The target was a HicB-like protein from Photorhabdus, the antitoxin of a toxin-antitoxin system, and the sequence used may represent one domain of it. Its binding site comprised a helix with both acidic and nonpolar side chains, neighboring strands and adjoining loops. The binder was a nanobody, numbered here sequentially along its chain. All structures and effects on binding came from calculation rather than experiment.

Target sequence: MLYPVAIDKDHSSFGVRVPDILGCFSGGDSFTDAIENVREEIEAHIELLIDDNESVPEATSVENHLADPEYIGAIWALVDVDITRFFPK

Starting nanobody: QVQLQESGGGLVQAGGSLRLSCAVSGIIRRLTTAYWYRQAPGKQRELVAIISRMGFAFYADSAKGRFTISRDNTKNTVYLQMDNLKPEDTAVYYCNAIVGLEEYWGQGTQVTVSS

This is the structural model for those sequences.
């Protein structure tokens, strides 16, 4: 599943927000680290949701967020997460 | 079952410092992202800072350089260190935390900065 992520640079670090996953926030000291860290954070959130017998959030398109003032100036990326490996059956 | 309790607010003179705490009870394995928001009288609630599960922090422009968000995962507590306080920082400060897909809010703590 391809989740859109919004990346914001703040001086020497990168913050990463995931619009489709409430409370999923990550970051890093480089762009590459921020992307790798957000993938791990998405996977951790999905694992917790599945352990609690809750549904996995559906991914939306980047276009749904381009007009949102909260994301102005963000760099967008798509992060591919294989959610099937988290289901016990 | 999950509850958030803010503390550390109060009255302080401009230029002073306060440290807010948000204690999260009821669960320790699912606290992911935590937030500090504030709401001044007659204004909309606004974001102050975010801290990720891994400890990465992000700040609103009004907080950059003066405020520091941190967390202690062994105590399930989130902090906001506020330095060089200004009268414009006067507001009720709210802790917000996400556990799973559920959002939880504290009741808020008043911060009043006098000139």
């Amino acid at each position: 599943m391809l989740y859109p992520v919004a990346i914001d640079k703040d001086h020497s670090s990168f913050g990463v927000r995931v619009p489709d996953i409430l409370g999923c926030f990550s970051g890093g000291d480089s762009f590459t680290d921020a992307i790798e860290n957000v993938r791990e954070e998405i996977e951790a959130h999905i694992e917790l949701l599945i352990d609690d017998n809750e549904s996995v959030p559906e991914a939306t398109s980047v276009e749904n967020h381009l007009a949102d003032p909260e994301y102005i100036g963000a760099i967008w990326a798509l992060v591919d997460v294989d959610i099937t490996r988290f289901f016990p059956k | 079952q999950v509850q958030l309790q803010e503390s550390g607010g109060g009255l302080v003179q401009a230029g002073g410092s306060l440290r807010l705490s948000c204690a999260v009870s009821g669960i320790i394995r699912r606290l992911t992202t935590a937030y500090w928001y504030r709401q001044a009288p007659g204004k909309q609630r606004e974001l102050v800072a975010i801290i990720s599960r891994m400890g990465f922090a992000f700040y609103a422009d009004s907080a950059k350089g003066r405020f520091t968000i941190s967390r202690d995962n062994t105590k399930n507590t989130v902090y906001l260190q506020m330095d060089n306080l200004k009268p414009e920082d006067t507001a009720v400060y709210y802790c917000n935390a996400i556990v799973g897909l559920e959002e939880y809010w504290g009741q808020g703590t008043q911060v009043t900065v006098s000139s």

In the starting model, the nanobody's I50, S52, F56 and F58, all in CDR2, gathered around target F25. From CDR1, T32 lay against target H45 and T33 against G23, while from CDR3, I98 met target L22 and G23, and L101 met L49. Salt bridges joined R53 to target E41 and framework K64 to target D10. Each step altered the current lead, initially this design, and was compared with it.

The first change, T33Q in CDR1, was predicted to be deleterious. Threonine had rested on target G23 and hydrogen-bonded to its backbone. With glutamine, no reliable pose emerged, so contacts could not reveal the cause. The change was dropped.

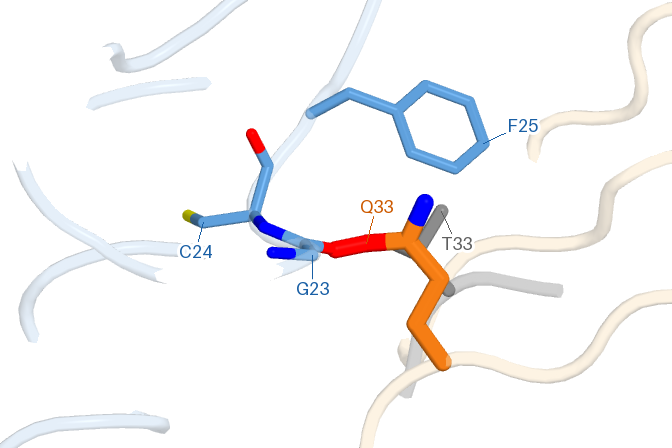
T33Q beside target G23, C24 and F25, with the old side chain gray, the new one orange and target residues blue. Dashes in these pictures mark polar contacts in a single prediction; the text counts only contacts that most of the models share.

In CDR3, L101S was predicted to be neutral. Leucine's contact with target L49 gave way to a hydrogen bond from serine to target E54. The polar interaction may have offset the lost nonpolar one, and the lead stayed as it was.

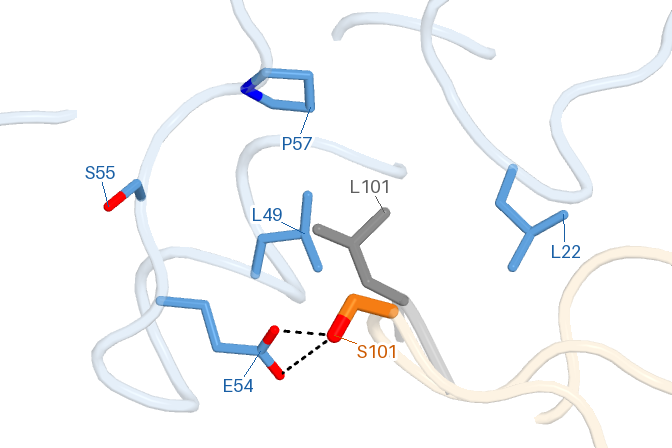
L101S with target L49, E54 and S55.

The calculation neither favored nor disfavored T33W. Tryptophan spread over target I21, G23, C24, F25 and H45, hydrogen-bonding to E41 and the F25 backbone. However, the nanobody's R53 lost its salt bridge and S52 left target F25. The site evidently had room for a large ring, but with no net gain threonine was retained.

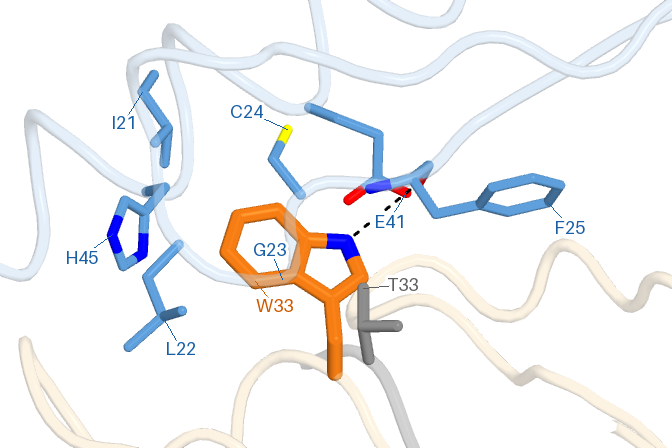
T33W among target I21, G23, C24, F25, E41 and H45.

R30P, in CDR1, was predicted to stabilize the complex greatly. Arginine had only grazed target L48, and proline made no lasting contact. The pose shifted, bringing I50 to target R17, S52 to S26 and F56 to D29, while the salt bridge from K64 to target D10 broke. These exchanges did not readily explain the gain, which may have arisen indirectly through loop shape. This variant became the current lead.

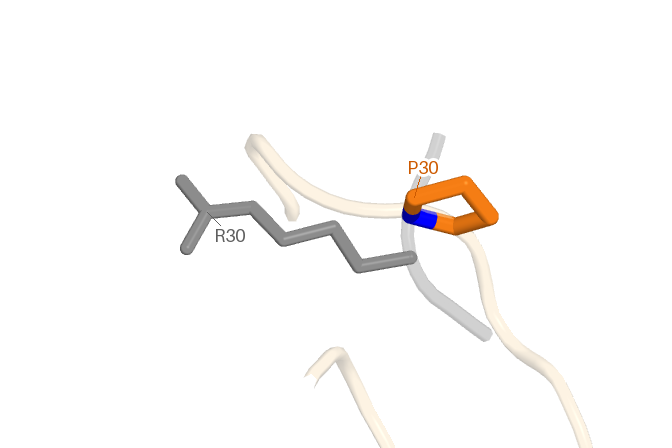
R30P, with the old binder superimposed on the new pose and no target residue near enough to draw.

T33I+R53Y was predicted to be neutral. Isoleucine still covered target G23 and F25 but had no hydroxyl for hydrogen bonding. In a shifted pose, Y53 replaced arginine's salt bridge with a backbone hydrogen bond to target E41 and packing against A44 and L48. New nonpolar contact plausibly balanced the polar losses, and neither change was kept.

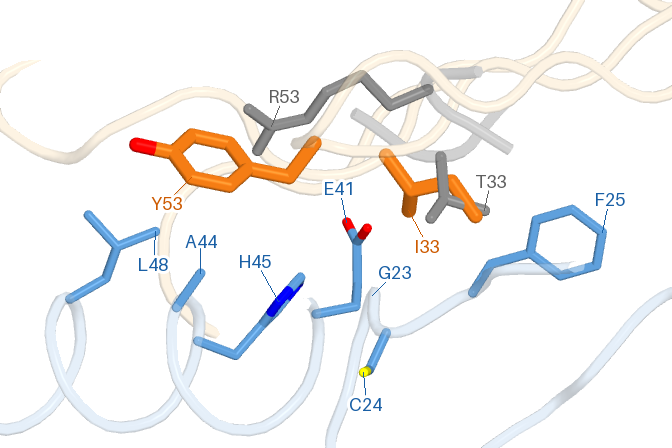
T33I+R53Y with target G23, F25, E41, A44 and L48.

M54L, in CDR2, was strongly disfavored by the calculation. Methionine had touched target N37, whereas leucine lay against E40, E41 and A44 and hydrogen-bonded to E41 through its backbone. The nanobody moved, and R53 lost its salt bridge to target E41. The local contacts looked reasonable and did not account for so large a penalty. The lead was unchanged.

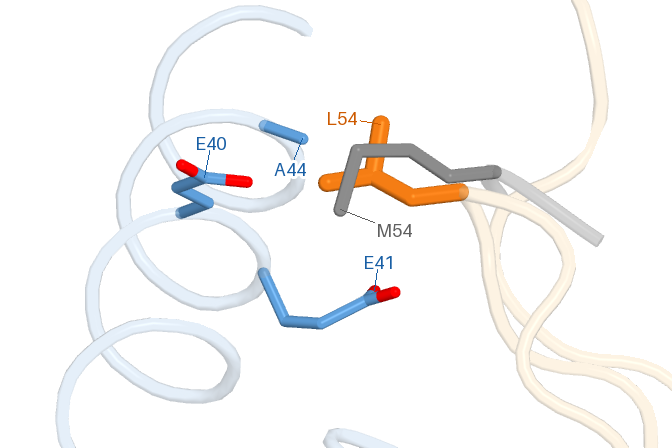
M54L near target E40, E41 and A44, with the old binder superimposed on the new pose.

Y59L+I98L was predicted to destabilize the complex severely. In CDR2, leucine scarcely reached target D10, which tyrosine had contacted, while position 98 stayed on target G23. F56 also lost target D29, and L101 lost D52. The interface appeared to loosen, although neither change could be singled out, and both were discarded.

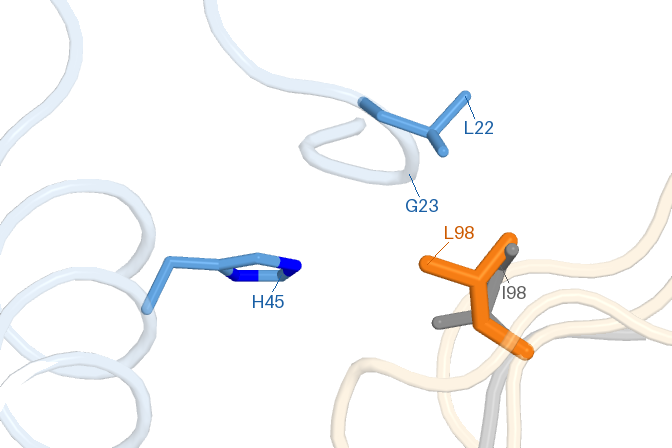
I98L beside target L22, G23 and H45.

Four CDR2 changes, I50P+S52K+F56Y+A57G, were together predicted to be highly deleterious. I50 and S52 had flanked target F25, F56 had covered G27 and G28, and A57 had made little contact. No dependable pose was found for the variant. Proline and glycine may have disturbed the backbone, or lysine may have crowded the interface. The set was rejected.

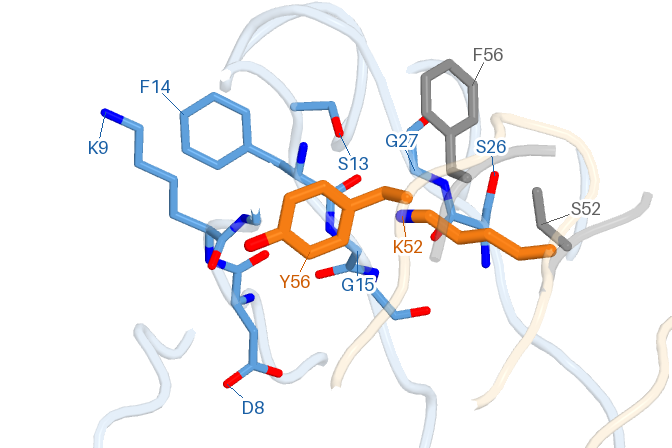
F56Y and S52K near target D10, S13, S26 and G27, with the variant superimposed on the earlier pose.

For T32P+F56W+Y59V+G100S, the predicted effect was neutral. Positions 32 and 100 had hardly engaged the target. After a shift in pose, P32 met target H45 and L48, and S100 hydrogen-bonded to D52 and the L48 backbone. W56 covered the target strand from F25 to G28. However, V59 lost target D10 and R29 traded its salt bridge with target D52 for one with E47. Gains and losses apparently canceled, and the lead stood.

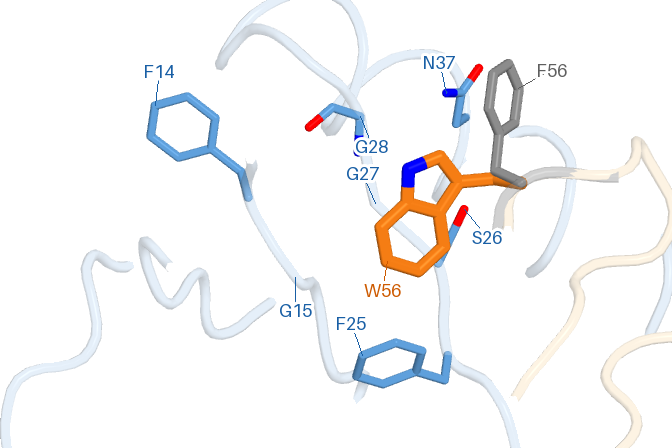
F56W over target F25, S26, G27 and G28, with the old binder superimposed on the new pose.

T32R+R53L+M54L+F56Y was strongly favored by the calculation. The pose shifted, and R32 reached much farther than threonine, lying along target H45 and L49 and hydrogen-bonding to H45 and the L22 backbone. L53 exchanged the salt bridge for contact with target A44, H45 and L48. L54 moved from target N37 to E40, E41 and A44, and Y56 covered F25 through G27. R29 also gained contacts with target L48 and D51.

All four changes entered the current lead, with none individually credited. M54L had fared poorly alone despite making the same contacts, so its effect probably depended on its neighbors. Two adjacent leucines may have suited the helix's nonpolar face better than a leucine beside an arginine.

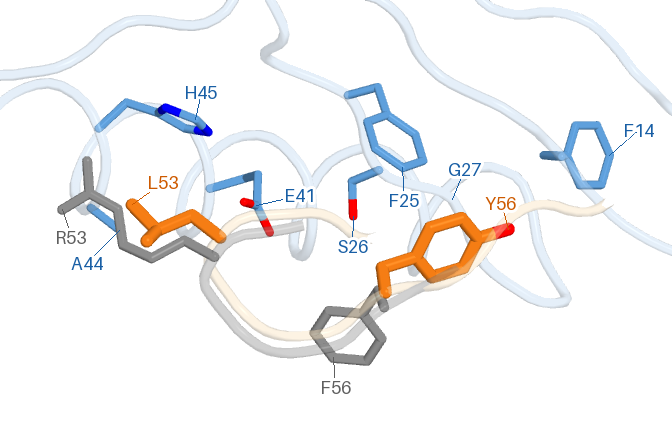
F56Y and R53L with target F25, S26, G27, A44 and H45, the old binder superimposed on the new pose.

R29L+I98G was predicted to be markedly destabilizing. In CDR1, arginine had lain along target L48, hydrogen-bonded to the D51 backbone and paired with D52. Leucine merely touched D52 and could not complement its charge. Glycine, having no side chain, gave up the contact with target L22, and T33 lost its packing on target G23 and F25. Either change could have contributed, and neither was adopted.

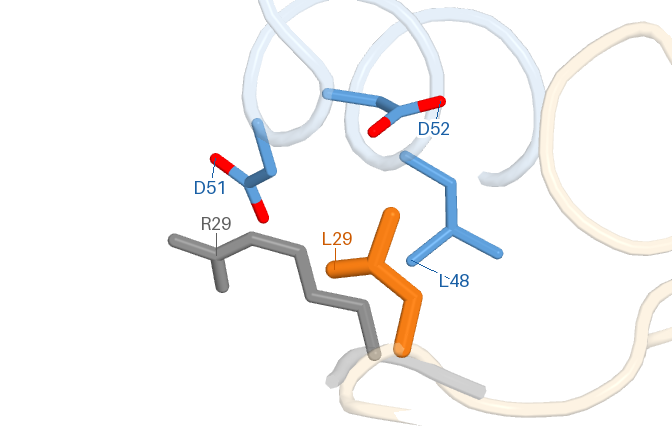
R29L beside target L48, D51 and D52.

P30L+F58D was predicted to be beneficial. Leucine settled against target L48, which proline had only brushed, while aspartate largely relinquished phenylalanine's contact with target F25. Added nonpolar packing on the helix was a plausible source of the gain, but the changes were not tested separately. Both were carried into the current lead.

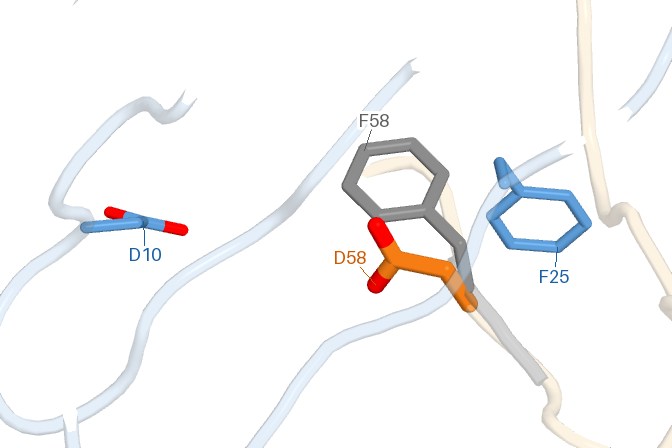
F58D near target D10 and F25.

The calculation disfavored Y35F+L53I. In CDR1, position 35 lost its marginal contact with target G23. Isoleucine, which branches closer to the backbone than leucine, kept target A44 and H45 but no longer reached L48. R29 also withdrew from target L48 and D51, though it gained a salt bridge to E54. Poorer coverage of L48 may have been responsible, and the pair was set aside.

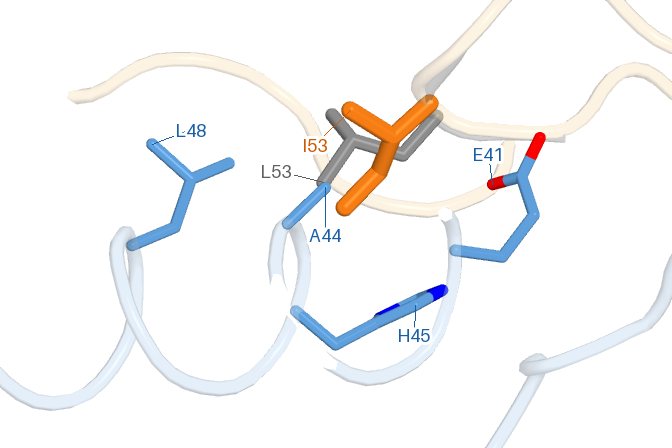
L53I against target E41, A44, H45 and L48.

R32S+L54W was predicted to destabilize the complex substantially. The short serine lost both of arginine's hydrogen bonds and only skimmed target H45 and L48. Tryptophan reproduced leucine's contacts with target E40, E41 and A44. This pattern pointed toward position 32, although a cost from tryptophan's bulk could not be excluded. The lead was retained.

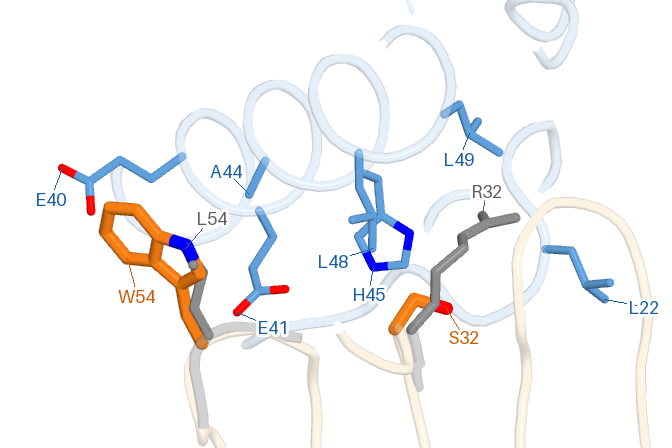
L54W and R32S with target L22, E40, E41, A44, H45 and L49.

L30R+L54N+I98T+L101N was predicted to be deleterious. R30 still touched target L48 and added salt bridges to D51 and D52, and T98 remained on target L22. N54 formed additional hydrogen bonds around target E40 and E41 but left A44, while N101 abandoned target L49 to hydrogen-bond with S55. R29 again lost target L48 and D51. Exposed polar bonds compete with water and perhaps failed to repay the lost packing. None of these changes was kept.

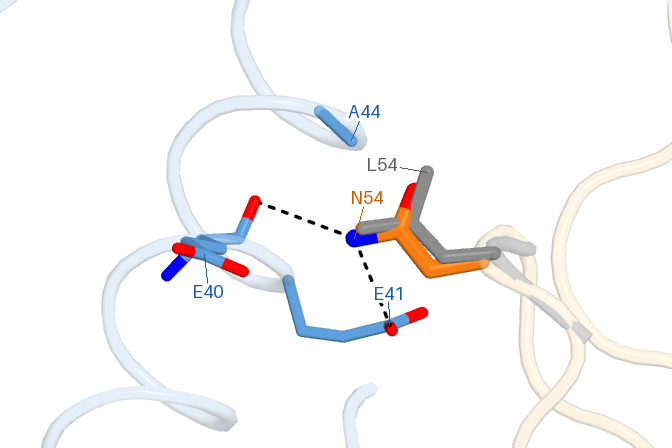
L54N beside target E40, E41 and A44.

I51F+Y56W, both in CDR2, was disfavored by the calculation. Position 51 remained almost out of reach of target F25, and tryptophan covered F25 through G27 as tyrosine had. Y35 even gained contact with target F25. The contacts offered no explanation for the decline, and the pair was dropped.

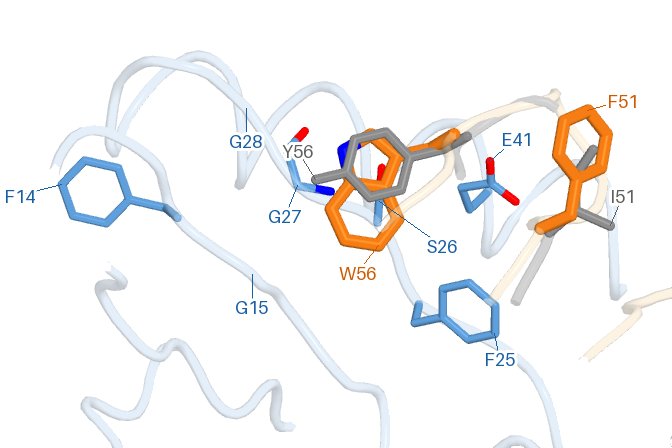
Y56W and I51F near target F25, S26 and G27.

The best design overall was therefore the lead established by P30L+F58D. It differed from the start by R30L+T32R+R53L+M54L+F56Y+F58D, had a confidently modeled interface and was predicted to bind far better.

Final nanobody: QVQLQESGGGLVQAGGSLRLSCAVSGIIRLLRTAYWYRQAPGKQRELVAIISLLGYADYADSAKGRFTISRDNTKNTVYLQMDNLKPEDTAVYYCNAIVGLEEYWGQGTQVTVSS

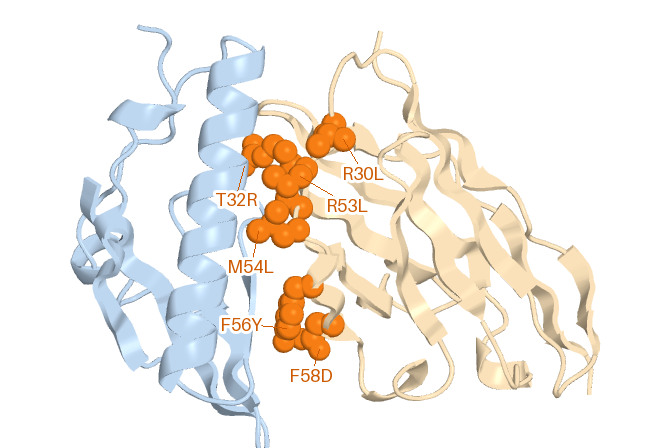
The final complex, with the target pale blue, the binder pale orange and side chains differing from the start as orange spheres.

Taken together, the predictions favored nonpolar coverage of the target helix around A44, H45 and L48, supplied by leucines at nanobody positions 30, 53 and 54, the last only in combination with other changes. They also favored two arginines: R29 to pair with target D52, and R32 to lie across target H45 and hydrogen-bond to the L22 backbone. On the adjoining strand and loop, the preferred design placed I50 and S52 on target F25, an aromatic Y56 over F25 through G27, T33 against G23 and I98 against L22. Position 101 tolerated serine in the starting design.

The calculations argued against glutamine at position 33 and against combinations that shortened either arginine, removed the side chain at 98, rebuilt CDR2 with proline, lysine and glycine, or traded several aliphatic side chains for polar ones. Tryptophan brought no predicted advantage in any variant that contained it. Because most changes were made in groups, these preferences applied more firmly to combinations than to single residues.